# Mutations in a minibinder against N-acetylmuramoyl-L-alanine amidase

Target, N-acetylmuramoyl-L-alanine amidase: MKFMLDAGHGYNTPGKRSPDGFKEYEFNRAVASYAKESLLTYQNVTVYFAHSDKNDVPLKQRTDFANSLGVDVYVSIHANAAGNGTAWVDAEGIETYIHTSKPKESLALAKKVQASLINKTGVKDRGVKTADFHVLRESSMTAILIECGFMTSRRDIKLLRSDYYRKACAEAIVKALAQQYGLKAKPKPAPAKPPAAKPAPAMPAPAEPATPPSKPSEDLHKVQVGAFSDRKNAEELVKQLKKAGFDASIL

Starting minibinder: MLTREELYKKIYAVLFQLYVAAADSGDNEAAKELMAAMKAVRKLMGLDDGDDSMDQLDREKEKARGA

Backbone model:
Amino acid sequence: MKFMLDAGHGYNTPGKRSPDGFKEYEFNRAVASYAKESLLTYQNVTVYFAHSDKNDVPLKQRTDFANSLGVDVYVSIHANAAGNGTAWVDAEGIETYIHTSKPKESLALAKKVQASLINKTGVKDRGVKTADFHVLRESSMTAILIECGFMTSRRDIKLLRSDYYRKACAEAIVKALAQQYGLKAKPKPAPAKPPAAKPAPAMPAPAEPATPPSKPSEDLHKVQVGAFSDRKNAEELVKQLKKAGFDASIL
Amino acid sequence: MLTREELYKKIYAVLFQLYVAAADSGDNEAAKELMAAMKAVRKLMGLDDGDDSMDQLDREKEKARGA
Repeated sequence: MKFMLDAGHGYNTPGKRSPDGFKEYEFNRAVASYAKESLLTYQNVTVYFAHSDKNDVPLKQRTDFANSLGVDVYVSIHANAAGNGTAWVDAEGIETYIHTSKPKESLALAKKVQASLINKTGVKDRGVKTADFHVLRESSMTAILIECGFMTSRRDIKLLRSDYYRKACAEAIVKALAQQYGLKAKPKPAPAKPPAAKPAPAMPAPAEPATPPSKPSEDLHKVQVGAFSDRKNAEELVKQLKKAGFDASIL
Repeated sequence: MLTREELYKKIYAVLFQLYVAAADSGDNEAAKELMAAMKAVRKLMGLDDGDDSMDQLDREKEKARGA
């Protein structure tokens, strides 16, 4: 299954903020990253991001990318704000949006995501709602938008700043996705242990021998993702692909 | 045999990934060229070229709360 995770807004987007200048994107990006890590522990899962770490990707480009890939599910991650975000207000809690047409699969997913978030976090349940948001309207697949708390709430902002809360949101979202789509965890490879007969005592064993991090599989499939007239631009693309977790090289 | 539309979608997806990689690397010149290429492919697909900043989403959210 192919999932699109969309950290709403961008690094430099001036959009809604908390009265103390909290940037929604820092929350959204962290939850998306944790959700990707958790999703990749399941079999037959591919995860894409509709966002950039450093640039504000426009709305049309986000949905066009998902539609062009033909992803199966689009999950947009946000934090809410009441009014224009300049004042503290009492509005608080989590809500999940689907398109106003109430697609059956989106509704079923949104209900599971909303319930999972409330069960995991204990935050106020604002329920599943409908709206004509761009990402819900223009996506050609099942799409939801999650508002994980109010940046204008003095209570919720403390949670939104917390890495624990960000991880909890990601885990709750992924649990609901796994439940909806019957995702099966990857079997943990049993490492080939060396015969572990340590003879009697000479020295404290180091903790288990540090096996080097994972090696590339011999079944690697390679994709050429660009051609540049300047090698320096190709080198930078390889660097960014490696930073994003891809094994990349210049051909 | 892929249709013209399927080929445009594949090209768009590759351009998007190159755009994000260039943007995240700080190569603003390449990012500008790749964004222009994505806009050109959108036009060939018969899609709208309007500006869709995240401010549009905030306005949509305000309407939803007012309904």

All structures and binding outcomes described here were computed rather than measured.

## Asp51 to Ser and Asp52 to Met

Taken together, these loop mutations were predicted to favor binding, and both were carried forward. Ser51 packed against the target's Pro58, whereas Asp51 had lacked a lasting partner. Met52 preserved the backbone hydrogen bond to target Leu59 and the contact with Lys60, adding packing against Leu59 and His134. This patch may prefer uncharged side chains, although neither mutation was tested alone.

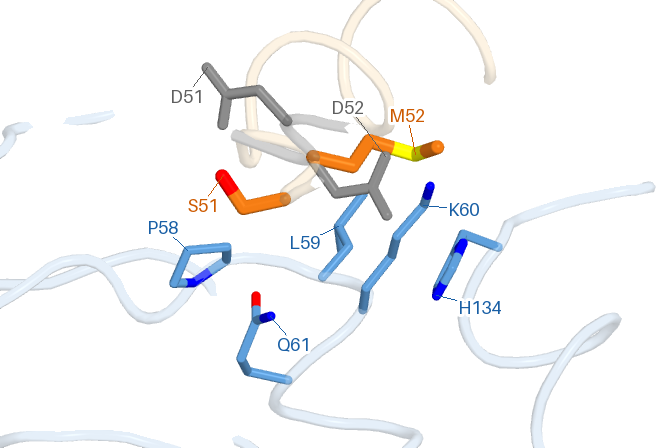
Asp51 to Ser and Asp52 to Met near target Pro58, Leu59, Lys60 and His134, with old side chains gray, new ones orange and target residues blue. The close-ups each come from a single predicted structure, whose polar contacts are dashed; the description keeps to bonds found in a majority of the models.

## Leu57 to Gly

Carrying this mutation, the binder was greatly impaired in predicted binding relative to the best design so far. Leu57, in the third helix, had packed against the target's Leu59 and Phe133, and the mutant could not be placed reliably. Glycine probably both removed a hydrophobic anchor and loosened the helix.

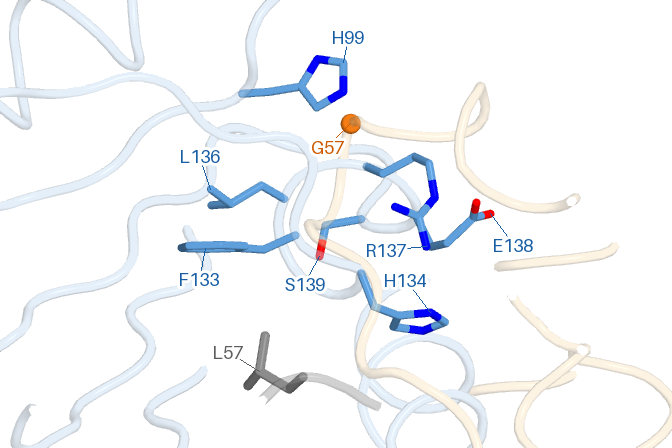
Leu57 to Gly, overlaid on the earlier pose, near target Phe133, His134 and Arg137.

## Tyr19 to His and Ala21 to Phe

With these first-helix mutations, the binder was predicted to hold the target far less firmly. Tyr19 had hydrogen-bonded to target Asn55, while Ala21 had no consistent contact. No dependable pose emerged, leaving histidine's shorter reach and phenylalanine's bulk as possible causes.

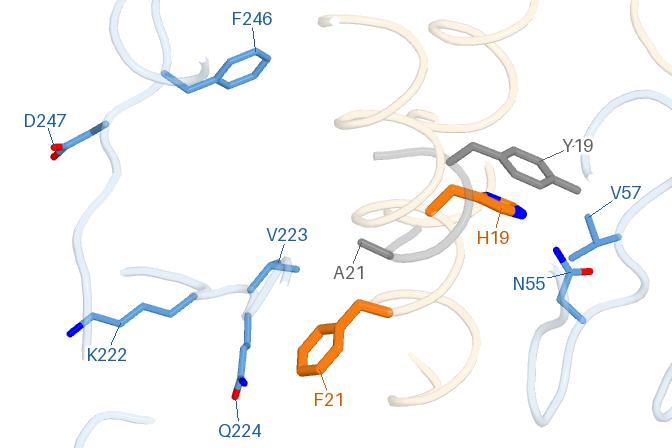
Tyr19 to His and Ala21 to Phe near target Asn55, Val57 and Val223.

## Ala13 to Val

Taken on its own, this mutation was predicted to favor binding, and it joined the best design so far. Valine retained alanine's packing against the target's Phe65 and Leu69 and also reached Ser68. A slightly larger nonpolar group apparently filled the space between the first helix and this target helix more fully.

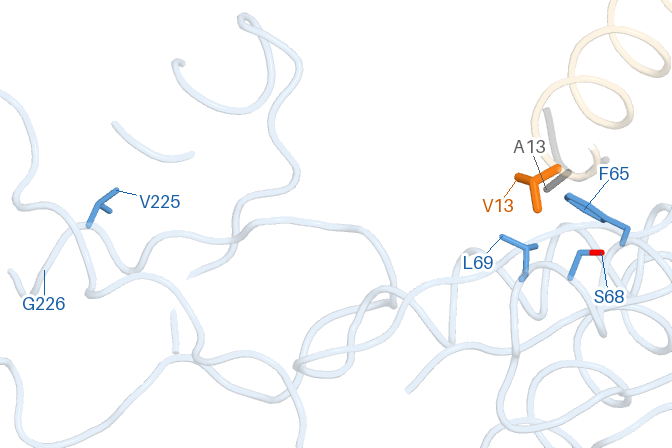
Ala13 to Val beside target Phe65, Ser68 and Leu69.

## Asp48 to Phe and Glu60 to Asp

Carrying this pair, the binder fell far behind the best design so far in predicted binding. Phe48 gave up the loop's salt bridge to target Lys60. In the third helix, Glu60 had contacted the target's Phe133, His134 backbone and Arg137, whereas the shorter Asp60 lay near the like-charged Glu138. The pose shifted, and either lost interaction could have contributed.

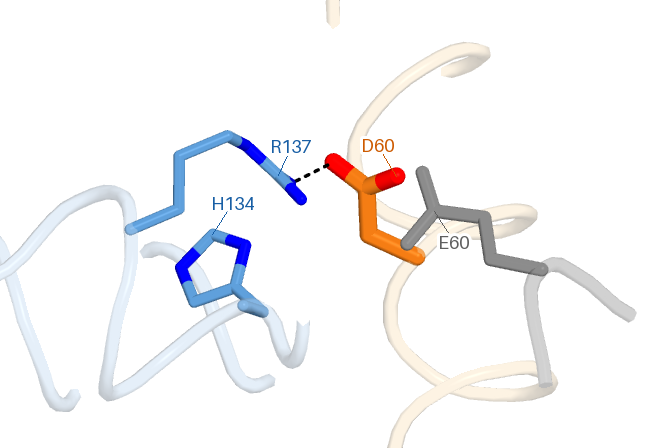
Glu60 to Asp near target His134 and Arg137, with the old binder overlaid on the new pose.

## Asp24 to Ala and Gln56 to Asp

With these mutations, the modelled hold on the target was much weaker. Asp24, in the first helix, had hydrogen-bonded to target Ser52 and the backbone of Asp53 and Lys54; alanine only grazed Lys54 and Val223. Gln56 had merely brushed target Leu59, and Asp56 found no partner, making the lost hydrogen bonds the likelier explanation.

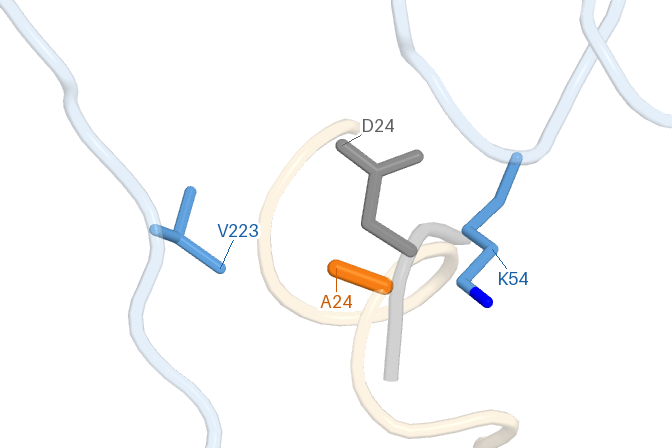
Asp24 to Ala near target Lys54 and Val223, with the old binder overlaid on the new pose.

## Met45 to Asn and Asp58 to Trp

Taken together, these mutations were predicted to disfavor binding strongly. Asn45 lost methionine's marginal contact with target Ser68. In the third helix, Asp58 had rested against target Lys16, whereas Trp58 packed against Arg17 and Ala81. The pose moved and the binder's Tyr12 lost its hydrogen bond to target Asp64, suggesting that the large ring fitted only at a cost elsewhere.

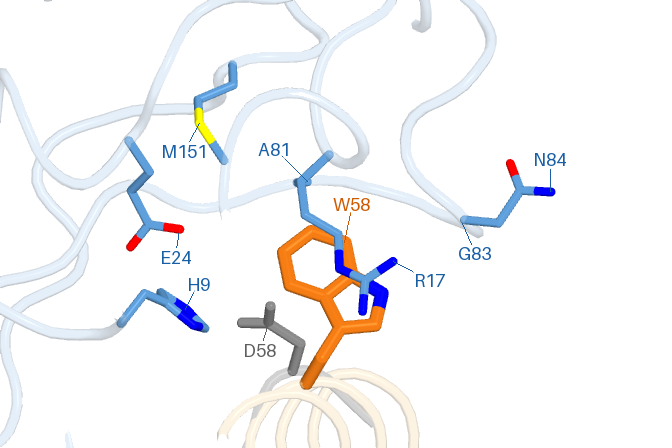
Asp58 to Trp near target His9, Arg17 and Ala81, with the old binder overlaid on the new pose.

## Tyr12 to Lys and Val20 to Leu

Carrying these first-helix mutations, the binder was severely impaired in predicted binding relative to the best design so far. Tyr12 had hydrogen-bonded to target Asp64 and packed against Phe65, while Val20 had met Ser52. The mutant's placement was uncertain, so loss of the ring could not be distinguished from possible crowding by leucine.

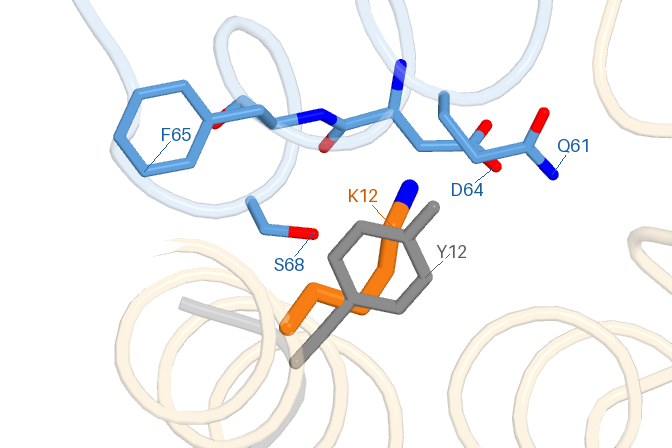
Tyr12 to Lys, overlaid on the earlier pose, near target Gln61, Asp64 and Phe65.

## Tyr12 to Phe and Glu60 to Lys

With this pair, the binder was expected to hold the target less firmly. Phe12 still packed against the target's Asp64 and Phe65 but lacked the hydrogen-bonding hydroxyl. Lys60 formed a salt bridge with target Asp132, yet placed a positive charge beside Arg137, glutamate's former partner. The missing hydroxyl, the repulsion or both may have outweighed the new bridge.

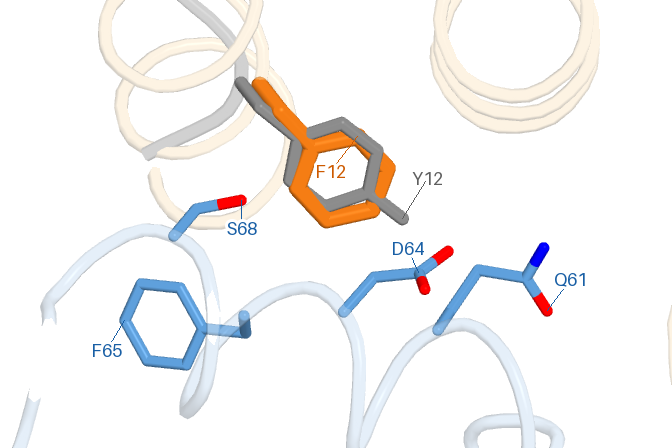
Tyr12 to Phe beside target Gln61, Asp64 and Phe65.

## Ala23 to Ser

Taken on its own, this first-helix mutation appeared binding-neutral in the prediction and was not retained. Alanine had packed against target Asn55, and serine added hydrogen bonds to Asn55 and Ser52. The binder's Tyr19, however, lost its own bond to Asn55, which may have offset the gain.

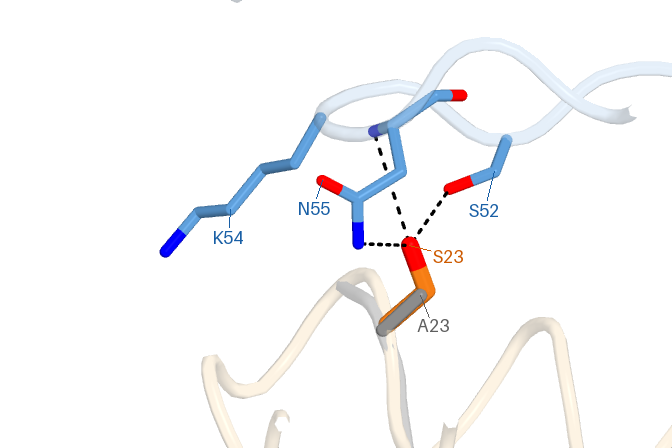
Ala23 to Ser near target Ser52 and Asn55, with the old binder overlaid on the new pose.

## Ser25 to Lys and Lys61 to Arg

Carrying these mutations, the binder improved on the best design so far in predicted binding, and both were kept. Neither residue at position 25 made lasting contact. In the third helix, Arg61 preserved lysine's interactions with the target's His78, Phe133 and Glu147, lost Leu145, and added a salt bridge to Glu24 and a hydrogen bond to the Ala79 backbone. Arginine's broad charged group plausibly suited this acidic site. It was not tested alone, however, and the first helix also gained packing against target Val225 and Phe246.

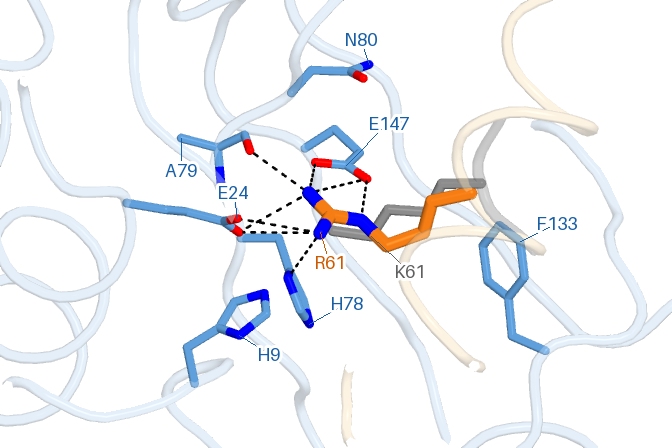
Lys61 to Arg among target Glu24, His78, Ala79 and Glu147, with the old binder overlaid on the new pose.

## Glu29 to Leu and Gly50 to Asn

With these mutations, the binder was predicted to hold the target much less firmly. Position 29 only skimmed target Ser229 in either form. The backbone of Gly50 had hydrogen-bonded to target Gln61, whereas Asn50 just brushed Lys60. The loop may have needed glycine's flexibility, although an effect of Leu29 could not be excluded.

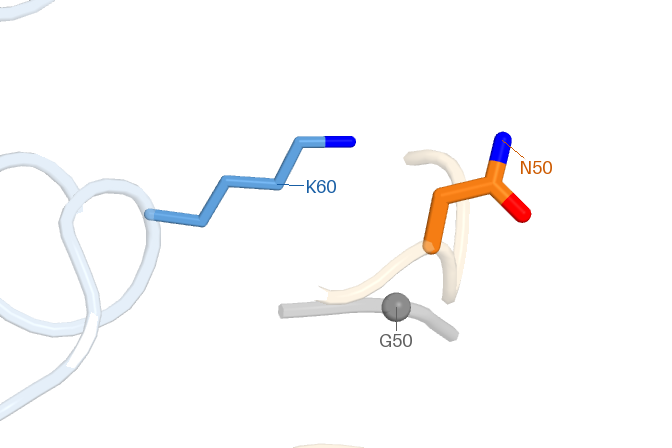
Gly50 to Asn beside target Lys60.

## Leu7 to Val

Taken on its own, this mutation left predicted binding essentially unchanged, and leucine was retained. Both side chains packed against target Phe246 from early in the first helix, suggesting that this contact tolerated a smaller hydrophobic residue.

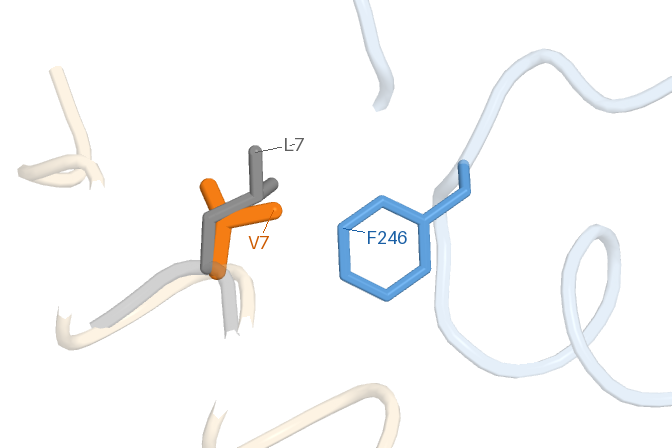
Leu7 to Val beside target Phe246.

## Ala23 to His and Leu47 to Arg

Carrying this pair, the binder was markedly impaired in predicted binding against the best design so far. His23 added a hydrogen bond to target Asn55, and the loop's Arg47 formed a salt bridge with Asp64, which leucine had scarcely reached. These gains did not explain the outcome, but the first helix's loss of packing against target Val225, Leu241 and Phe246 may have contributed.

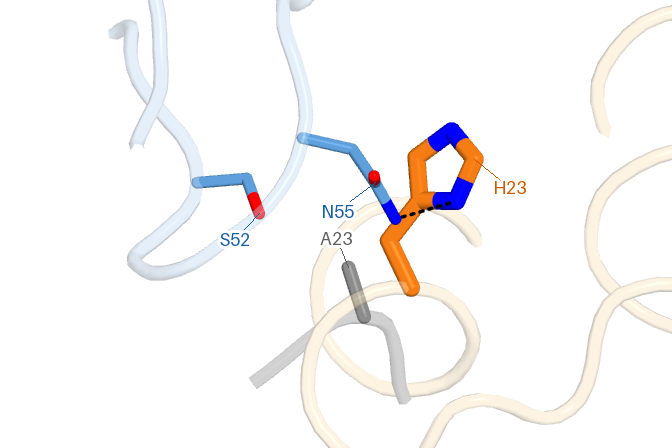
Ala23 to His near target Ser52 and Asn55.

## Phe16 to Tyr and Met54 to Ala

With these mutations, the predicted hold on the target weakened greatly. Tyr16 kept most of phenylalanine's packing, including against target Val57 and Phe65, and hydrogen-bonded to the Ala50 backbone. Met54, in the third helix, had packed among the target's Gly8, His9, Asp56, Leu59 and Arg62, a site alanine hardly filled. That vacancy was a plausible cause, though the binder's Tyr12 and Gly50 also lost hydrogen bonds.

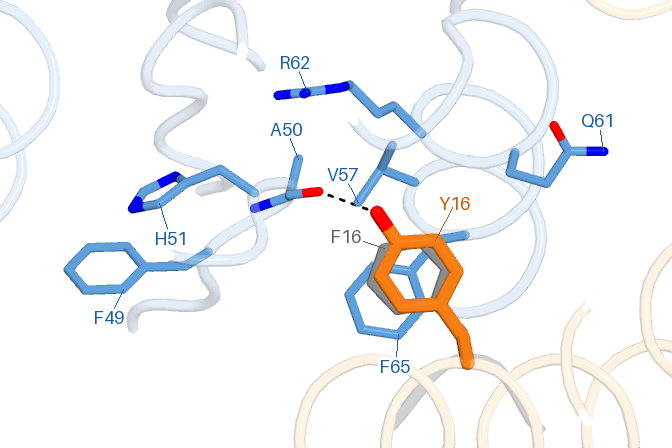
Phe16 to Tyr among target Ala50, Val57, Gln61 and Phe65.

## Asp24 to Glu

Taken on its own, this mutation was predicted to disfavor binding. Glutamate still hydrogen-bonded to target Ser52 and the Asp53 backbone, but lost the bond to the Lys54 backbone and lay near Asp53's negative charge. Together with the earlier alanine mutant, this suggested that the target loop suited a carboxylate at aspartate's shorter reach.

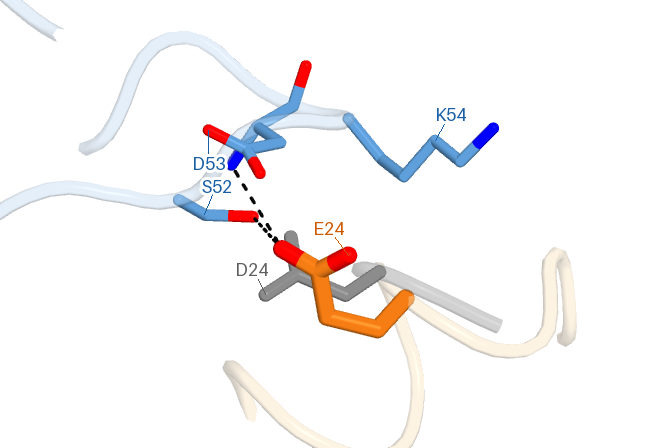
Asp24 to Glu beside target Ser52, Asp53 and Lys54.

## The final design and the target's preferences

The best design overall combined Ala13 to Val, Ser25 to Lys, Asp51 to Ser, Asp52 to Met and Lys61 to Arg. It was predicted to bind far better than the starting design, with a confidently modelled interface.

Final minibinder: MLTREELYKKIYVVLFQLYVAAADKGDNEAAKELMAAMKAVRKLMGLDDGSMSMDQLDREREKARGA

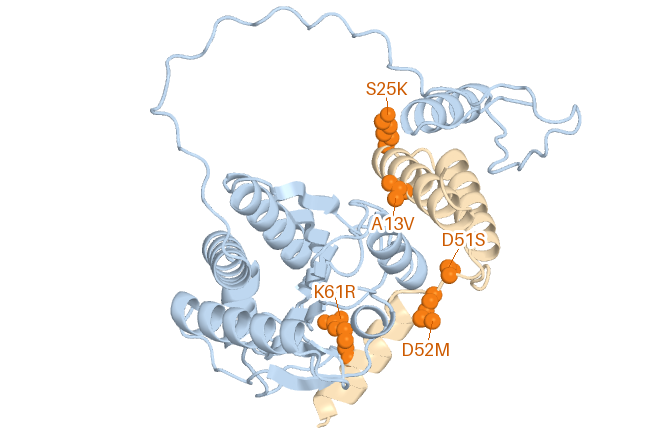
The final complex, with the target pale blue, the binder pale orange and side chains that differ from the start as orange spheres.

The predictions favored nonpolar packing in two main regions: binder Val13 and Phe16 against the target surface around Phe65, and binder Met52, Met54 and Leu57 around target Leu59 and, for Leu57, Phe133. Binder position 7 accepted leucine or valine, and position 23 alanine or serine.

Among polar contacts, they favored binder Asp24 at the target's Ser52 loop and binder Arg61 at target Glu24 and Glu147. They also supported keeping the binder's Tyr12, Tyr19, Asp48, Gly50, Asp58 and Glu60, although these, like Phe16 and Met54, were changed only in pairs.

The predictions argued against stripping hydrophobic side chains from the third helix, lengthening Asp24 and, less certainly, adding bulk at binder positions 50 or 58. New hydrogen bonds or salt bridges brought no predicted benefit in several mutants that lost established contacts at the same time.